Editing a nanobody against chemotaxis protein CheW

The target is chemotaxis protein CheW from Spirochaetota: MDALNKYLFFSVSNDLYCIPIMIVREIIRYEKITPMRDADNYLKGVINLRGKIIPIIDMRLKFGIEAKEYDDRTVFIIVDINGDKEVYNVGIAVDSVSDVIDVNSNQIEKTPEVGFKLKTEYLKGIAKIKNQIAMIIDMNKIVKTEDIIELTN

The starting nanobody, numbered sequentially and not by an antibody scheme, is: QVQLVESGGGVVQTGDSLMLSCTVSGHTFSEYSFGWFRQTPRKQREFVAAIYDVNDLRIYGNSVKGRFTVSRDNAKNMVYLRMNSLKPEDTAVYFCAVLVKGSFRYEPPESYDYWGQGTQVTVSS

Computed backbone of the complex, before any changes:
Amino acid sequence: MDALNKYLFFSVSNDLYCIPIMIVREIIRYEKITPMRDADNYLKGVINLRGKIIPIIDMRLKFGIEAKEYDDRTVFIIVDINGDKEVYNVGIAVDSVSDVIDVNSNQIEKTPEVGFKLKTEYLKGIAKIKNQIAMIIDMNKIVKTEDIIELTN
Amino acid sequence: QVQLVESGGGVVQTGDSLMLSCTVSGHTFSEYSFGWFRQTPRKQREFVAAIYDVNDLRIYGNSVKGRFTVSRDNAKNMVYLRMNSLKPEDTAVYFCAVLVKGSFRYEPPESYDYWGQGTQVTVSS
Repeated sequence: MDALNKYLFFSVSNDLYCIPIMIVREIIRYEKITPMRDADNYLKGVINLRGKIIPIIDMRLKFGIEAKEYDDRTVFIIVDINGDKEVYNVGIAVDSVSDVIDVNSNQIEKTPEVGFKLKTEYLKGIAKIKNQIAMIIDMNKIVKTEDIIELTN
Repeated sequence: QVQLVESGGGVVQTGDSLMLSCTVSGHTFSEYSFGWFRQTPRKQREFVAAIYDVNDLRIYGNSVKGRFTVSRDNAKNMVYLRMNSLKPEDTAVYFCAVLVKGSFRYEPPESYDYWGQGTQVTVSS
């Protein structure tokens, strides 16, 4: 399968991140979010995507980065999250998407112990691509399945 | 209904460049994503390249990355495939296809909704 080593690259506050393309369900332009008053600040609310209610996580707020008003470049990446019983869909709001690139195991390094402490709990590692560094996100650590169940039920 | 018509195919020599065009009918071209595929006799259609409506995200097959560039012109309802450094193994019928649904599960041919008729590209050694 050609997709096994492919990653979707995206930007949050000028930093480059990536996730395996195999967990990406859909990539859409910003849509108006229905807010959730009692949720954590990084959980902006939900959207209705063709009848399915999908929670949206703001990646700037999740990483503790300065908030930004959504604009026409803002992208929602809809991903599959593996729960105990079933697969759930969650959207992440990012500043932009840029590329789909092969990342082989020899291009992946462990997260450094120093310099990334605030965000390292969400990382699987670091990808080195053509003199650029992208942080590989573990989506299961970004969102806990019990939080998803409460929002979509 | 979306109609797609490829053009720009022909016979070229190894190392040459060629640009394929895809003319797309329809009211909402800017909202669609497009793919290029190729097929030789006796083989399944091979994914070549795609360009999505979101941030003009571009995806390339491993055999063509670095040599081919996909692009679009929303004002002209055109999708392009620029093919550089052509090799004999690039010889195939090239198809453009449109993706009108938001599903995104890697670029298998069955994900695409409408297809053009194809244009032949032949690369001589």

Every structure and binding outcome here comes from computational prediction, not from measurement.

The first candidate models S111A, which appears to leave binding to the target about the same. Position 111 lies in the binder's CDR3, and neither serine nor alanine makes lasting contact with CheW there. Elsewhere, binder Lys65 gains a salt bridge to target Asp102, and binder Asp53 stops resting against target Arg29. The hydroxyl seems dispensable, and the starting sequence remains the best design so far.

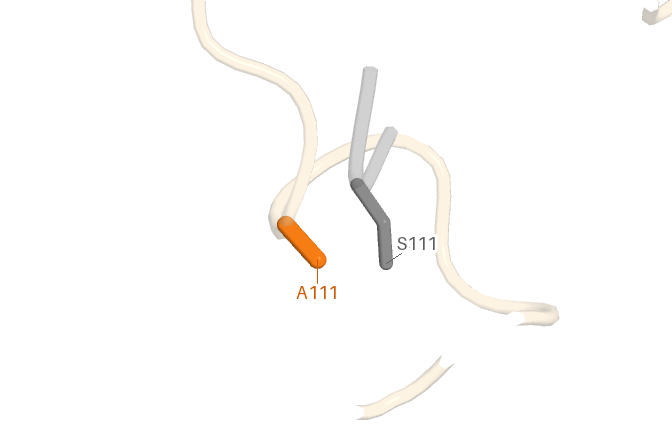
Close-up of S111A, with the old side chain gray and the new one orange; target residues, blue in these views, are too distant to be drawn here. The close-ups each come from a single predicted structure, whose polar contacts are dashed; the text counts only contacts that most of the models share.

The next edit is K101N, and the binder's predicted hold is neither tighter nor looser. The CDR3 lysine has no stable partner, whereas the asparagine lies against target Arg50. Binder Asp53 again loses its packing with target Arg29. The added contact brings no clear advantage, and the edit is set aside.

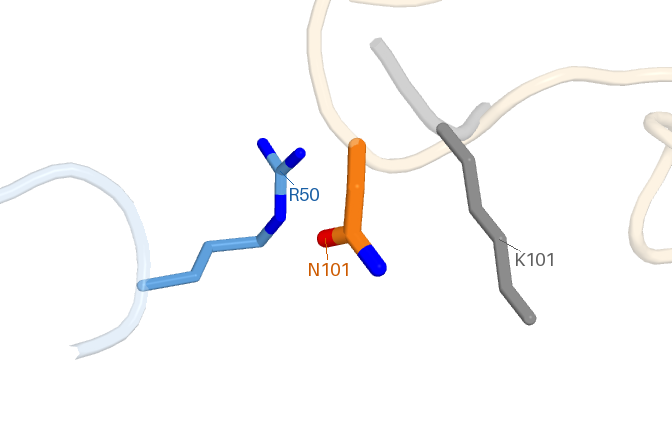
Close-up of K101N with target Arg50.

Once Y106F is made, the modeled interaction with the target is strengthened. In CDR3, Tyr106 lies against target Ala3 and Lys6, while Phe106 meets Ile21 in a target helix. Binder Tyr52 also gains contact with target Ile27. Without its hydroxyl, the ring probably settles more readily against a hydrophobic side chain. Y106F is carried forward.

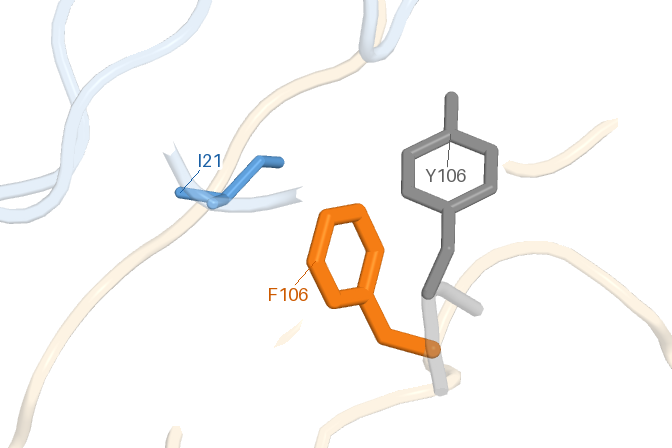
Close-up of Y106F with target Ile21, the old binder laid onto the new pose.

Prediction places D53P far below the best design so far. Asp53, in CDR2, holds target Arg29 through a salt bridge and a backbone hydrogen bond. With proline, the model finds no reliable placement for the binder. Proline both removes the negative charge and restricts the backbone, and either could be responsible. Asp53 stays.

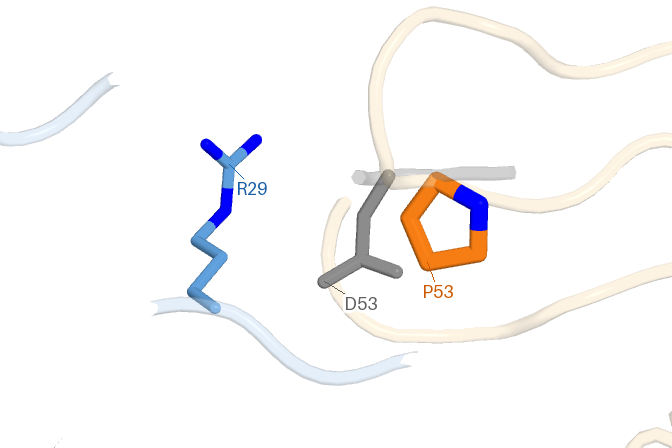
Close-up of D53P with target Arg29.

For predicted binding, I59V is detrimental. Both isoleucine and valine at this CDR2 position touch Val100 on a target strand, so the contacts alone do not explain the loss. Valine is one carbon smaller and may cover that hydrophobic spot less fully. The edit is dropped.

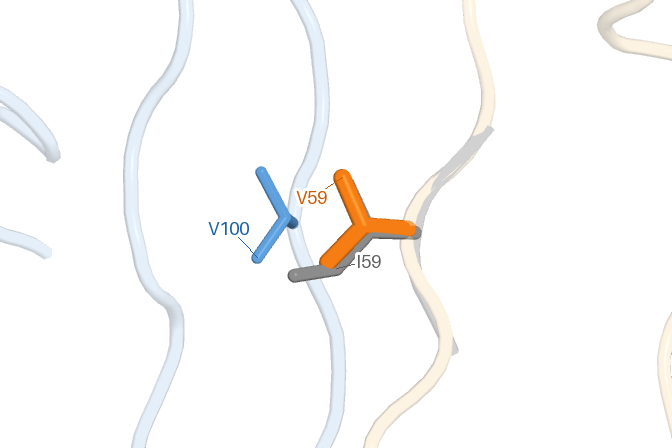
Close-up of I59V with target Val100.

This candidate models I59M/G102R, and the pair appears to impair binding. Binder Met59 keeps the contact with target Val100. In CDR3, Gly102 shares a main-chain hydrogen bond with target Ile27, whereas Arg102 leans on target Glu26 and brings its positive charge near target Arg29. Binder Phe104 also loses its backbone bond to target Arg25. Repulsion and disrupted pairing with the target strand are plausible causes, though the methionine may contribute. Neither edit is kept.

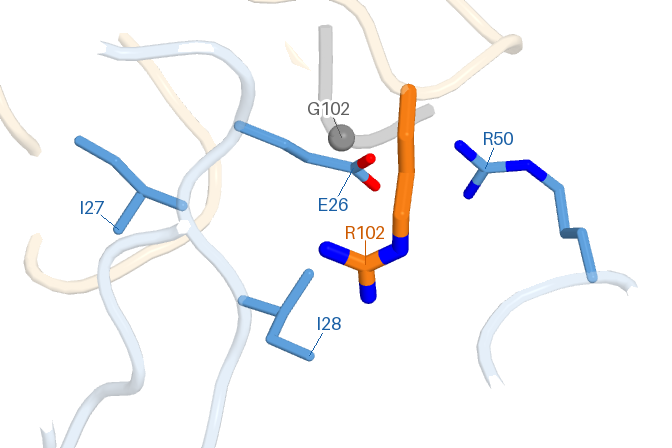
Close-up of G102R with target Glu26, Ile27, Ile28 and Arg50.

The edit here is L57Y, and the computed hold on the target is much looser. Leu57, in CDR2, fits against target strand residues Ser98 and Asp99. The tyrosine variant yields no trustworthy bound arrangement, so its contacts cannot be read. A large, rigid ring may simply not fit where leucine does, and leucine is retained.

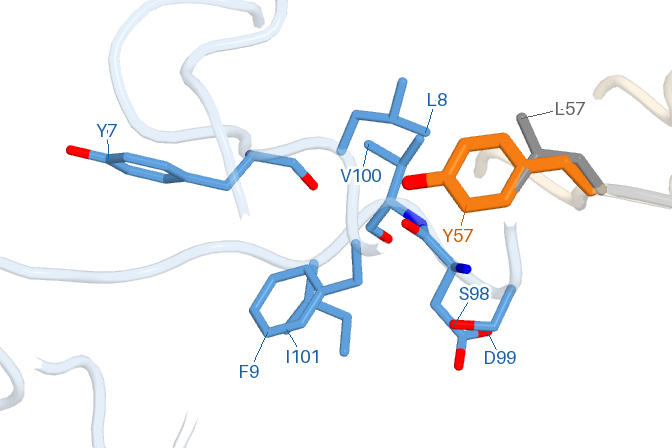
Close-up of L57Y laid onto the earlier design's pose, with target Tyr7 to Phe9 and Ser98 to Ile101.

Once I59E/F104Y is made, the predicted interaction is severely undermined. Binder Glu59 still touches target Val100 and adds a salt bridge to target Lys6. In CDR3, Tyr104 keeps the phenylalanine's contacts with target Ile21 and Ile27, but loses target Val24 and the main-chain bond to target Arg25. Both edits put polar groups against hydrophobic surface, which may cost more than the salt bridge returns. Their effects cannot be separated, and both are discarded.

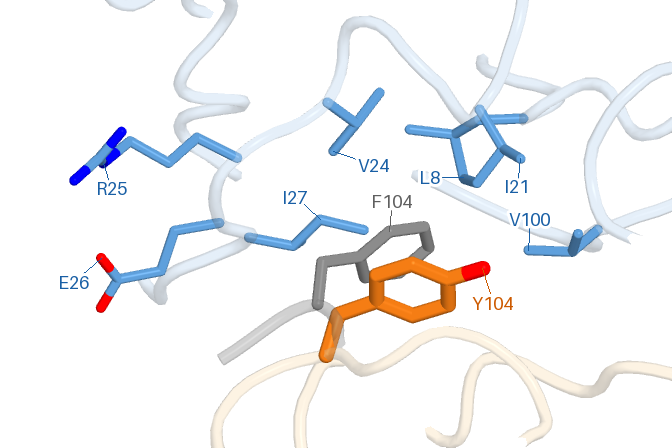
Close-up of F104Y with target Leu8, Ile21, Val24 to Ile27 and Val100.

Modeling puts Y52I/I59K far below the best design so far. Before the edits, CDR2 residues Tyr52 and Ile59 cover target Ile27 and Val100, respectively. Afterward, the binder cannot be placed with confidence. Losing the aromatic ring could matter, as could bringing a positive charge to a nonpolar spot near target Lys6. The pair is not carried forward.

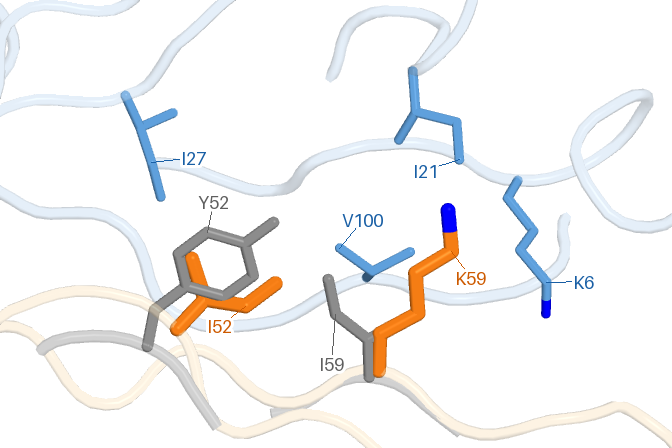
Close-up of Y52I/I59K laid onto the earlier design's pose, with target Lys6, Ile21, Ile27 and Val100.

For binding to the target, V100G in the binder's CDR3 is predicted to be beneficial. Neither the valine nor the glycine has a persistent contact with CheW, so the contacts offer no explanation. Glycine may let the loop adopt a backbone shape that a branched side chain resists. The best design so far now carries Y106F and V100G.

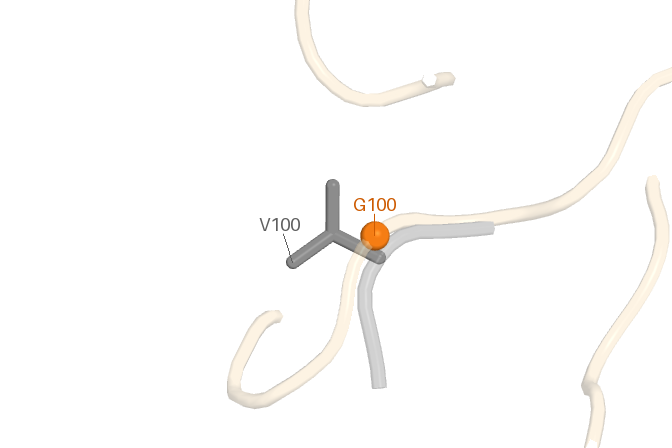
Close-up of the binder's V100G, with no target residue near enough to be drawn.

Modeled next is N55Q/D56G, which appears to impair binding greatly. In CDR2, Gln55 keeps the asparagine's hydrogen bonds to the backbone of target Arg73 and Val97, but no longer nestles against Arg73. Position 56 has no regular partner in either form. Binder Leu57 trades target Ser98 for Leu8, binder Tyr52 bonds to the backbone of target Ile27, and binder Lys65 pairs with target Asp102. These mixed changes hardly account for so large a drop. A longer amide or a more flexible turn might, and both edits are dropped.

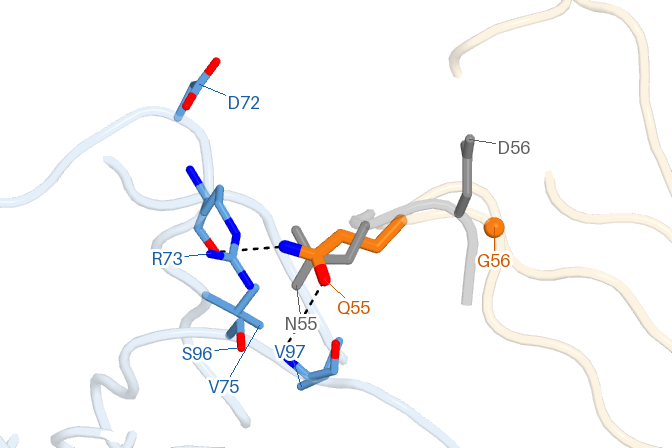
Close-up of N55Q/D56G with target Asp72, Arg73, Val75, Ser96 and Val97.

With D53A, the binder's expected hold is far looser. In the best design so far, Asp53 makes a backbone hydrogen bond to target Arg29, and with alanine no dependable complex emerges. Alanine lacks proline's constraints yet also fares badly, which suggests that the aspartate side chain itself matters. It may complement the arginine's charge, as in the earlier models, or help shape CDR2. Asp53 is retained.

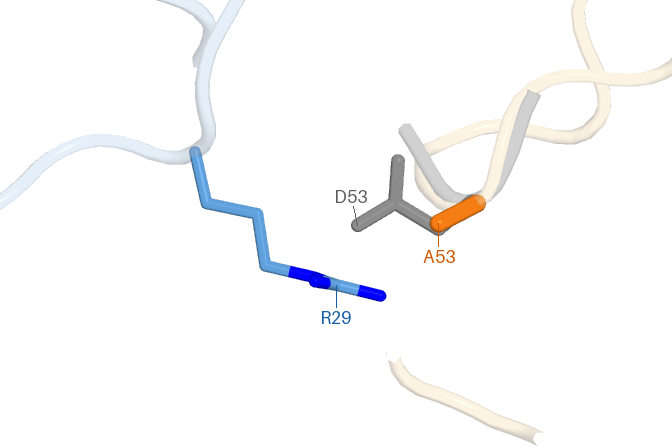
Close-up of D53A laid onto the earlier design's pose, with target Arg29.

Once S103E is made, the computed interaction is weakened. Ser103, in CDR3, only grazes target Arg25 and Glu26, and the glutamate finds no lasting partner. Binder Asn62 and Lys65 gain contacts with target Asp2 and Asp102, respectively, but binder Asn55 loses its bond to target Arg73 and binder Leu57 leaves target Ser98. A larger, acidic residue near target Glu26 may nudge the binder out of register. Serine stays.

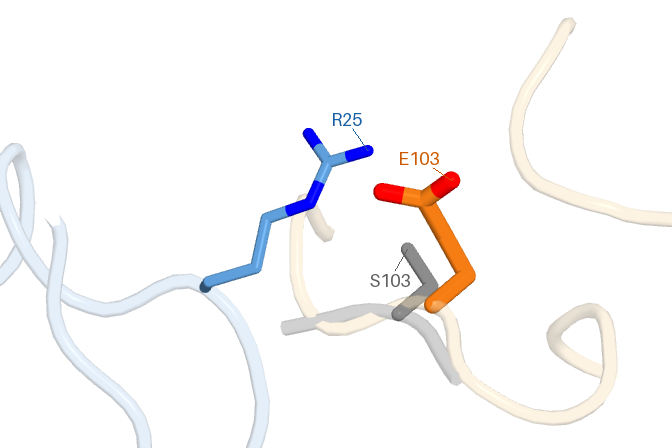
Close-up of S103E with target Arg25.

The prediction for R58F/I59L falls far below the best design so far. In CDR2, Arg58 brushes target Asp99 and Val100, and Ile59 sits against that same valine. Neither replacement keeps a stable contact. The binder shifts, and its Val54, Asn55 and Leu57 lose their packing with target Val75, Arg73 and Ser98, respectively. The disturbance seems to spread along the loop, though it cannot be assigned to one edit. Neither is kept.

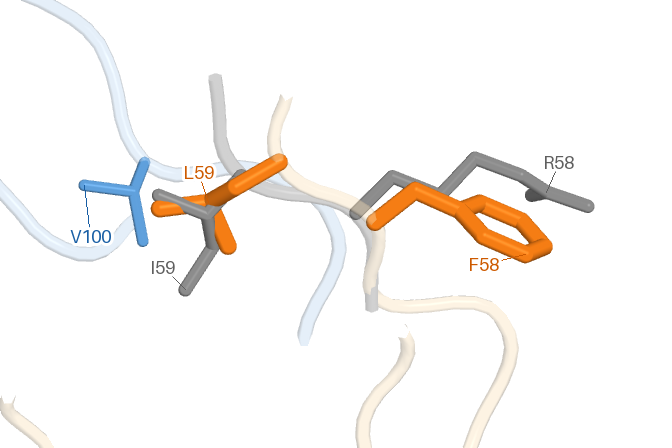
Close-up of R58F/I59L with target Val100.

For modeled binding, K101N/P108E is beneficial. In CDR3, Asn101 reaches target Arg50, where lysine has no steady partner, while position 108 stays out of regular contact as either proline or glutamate. Binder Gly102 regains its main-chain bond to target Ile27, and binder Phe104 extends its packing to target Val100. K101N alone is neutral in the starting design, so the gain may depend on P108E, on the pairing or on the edits adopted in between. Both edits join the best design so far.

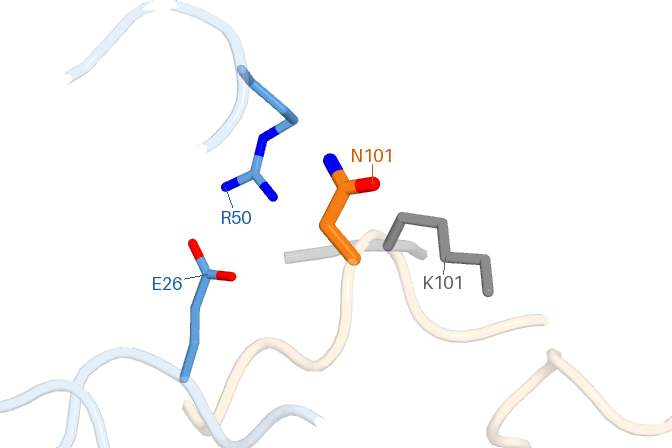
Close-up of K101N with target Glu26 and Arg50.

This candidate models N101A, which appears to leave binding essentially unaffected. Binder Asn101 rests against target Arg50, while alanine only skims Arg50 and target Glu26. Together with the neutral result for K101N alone, this suggests that the Arg50 contact contributes little. Asn101 remains.

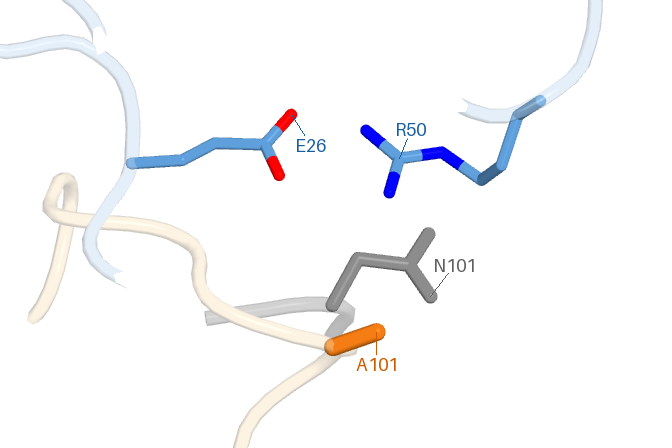
Close-up of N101A with target Glu26 and Arg50.

The edit is E107L, and the predicted hold is neither tighter nor looser. Glu107, in CDR3, has only a glancing contact with target Lys6, and leucine instead lies against target Ala3. A small hydrophobic contact so near the target's N-terminus probably adds little. The edit is not adopted.

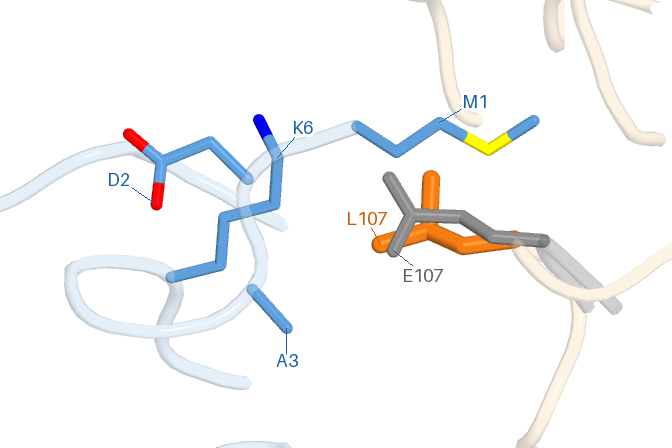
Close-up of E107L with target Met1, Asp2, Ala3 and Lys6.

Once F106L is made, the modeled interaction is undermined. Binder Phe106 rests on target Ile21, whereas leucine holds no consistent contact. Around target Lys6, binder Ile59 and Tyr60 gain contacts as binder Asn62 loses its hydrogen bond. Binder Tyr52 gains a bond to the backbone of target Ile27, but binder Val54 leaves target Val75 and binder Asn55 loses its bond to target Arg73. Taken with Y106F, this suggests that the site prefers the reach of an aromatic ring without a hydroxyl. Phe106 stays.

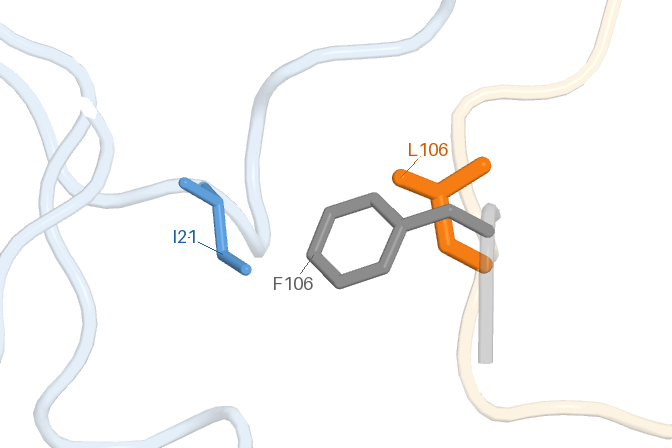
Close-up of F106L with target Ile21.

The best design overall carries V100G/K101N/Y106F/P108E. It is predicted to bind far better than the starting nanobody, and its interface is modeled with confidence. Its sequence is: QVQLVESGGGVVQTGDSLMLSCTVSGHTFSEYSFGWFRQTPRKQREFVAAIYDVNDLRIYGNSVKGRFTVSRDNAKNMVYLRMNSLKPEDTAVYFCAVLGNGSFRFEEPESYDYWGQGTQVTVSS

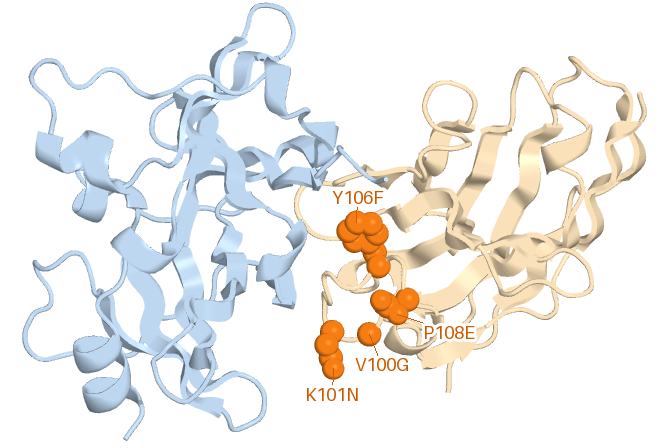
The whole final complex, with the target pale blue, the binder pale orange and the side chains that differ from the start as orange spheres.

The predictions favor a binder that covers CheW's hydrophobic surface with well-fitted nonpolar side chains and hydrogen bonds to the backbone alongside. In CDR3, that means phenylalanine at 104, against target Leu8, Ile21, Val24, Ile27 and Val100, and phenylalanine at 106, against target Ile21. The backbones of binder Gly102 and Phe104 pair with target Ile27 and Arg25, and small residues at 102 and 103 seem to suit that close approach. Glycine at binder position 100 is also favored, perhaps through loop shape, as is Asn101 together with Glu108. Binder positions 101, 107 and 111 tolerate the single edits tried.

In CDR2, the predictions favor aspartate at 53 facing target Arg29, leucine at 57 along target Val97 to Asp99, and isoleucine at 59 on target Val100. Binder Tyr52 and Val54 add packing around target Ile27, and binder Asn55 bonds to the backbone of target Arg73 and Val97, though none of these is edited alone.

The single edits to avoid, by these predictions, are proline or alanine at binder position 53, tyrosine at 57, valine at 59, glutamate at 103 and leucine at 106. Charge at 59, arginine at 102, tyrosine at 104 and the other CDR2 replacements are suspect, but appear only in paired edits. An added salt bridge or peripheral contact does not by itself improve predicted binding, so the central packing and backbone pairing come first.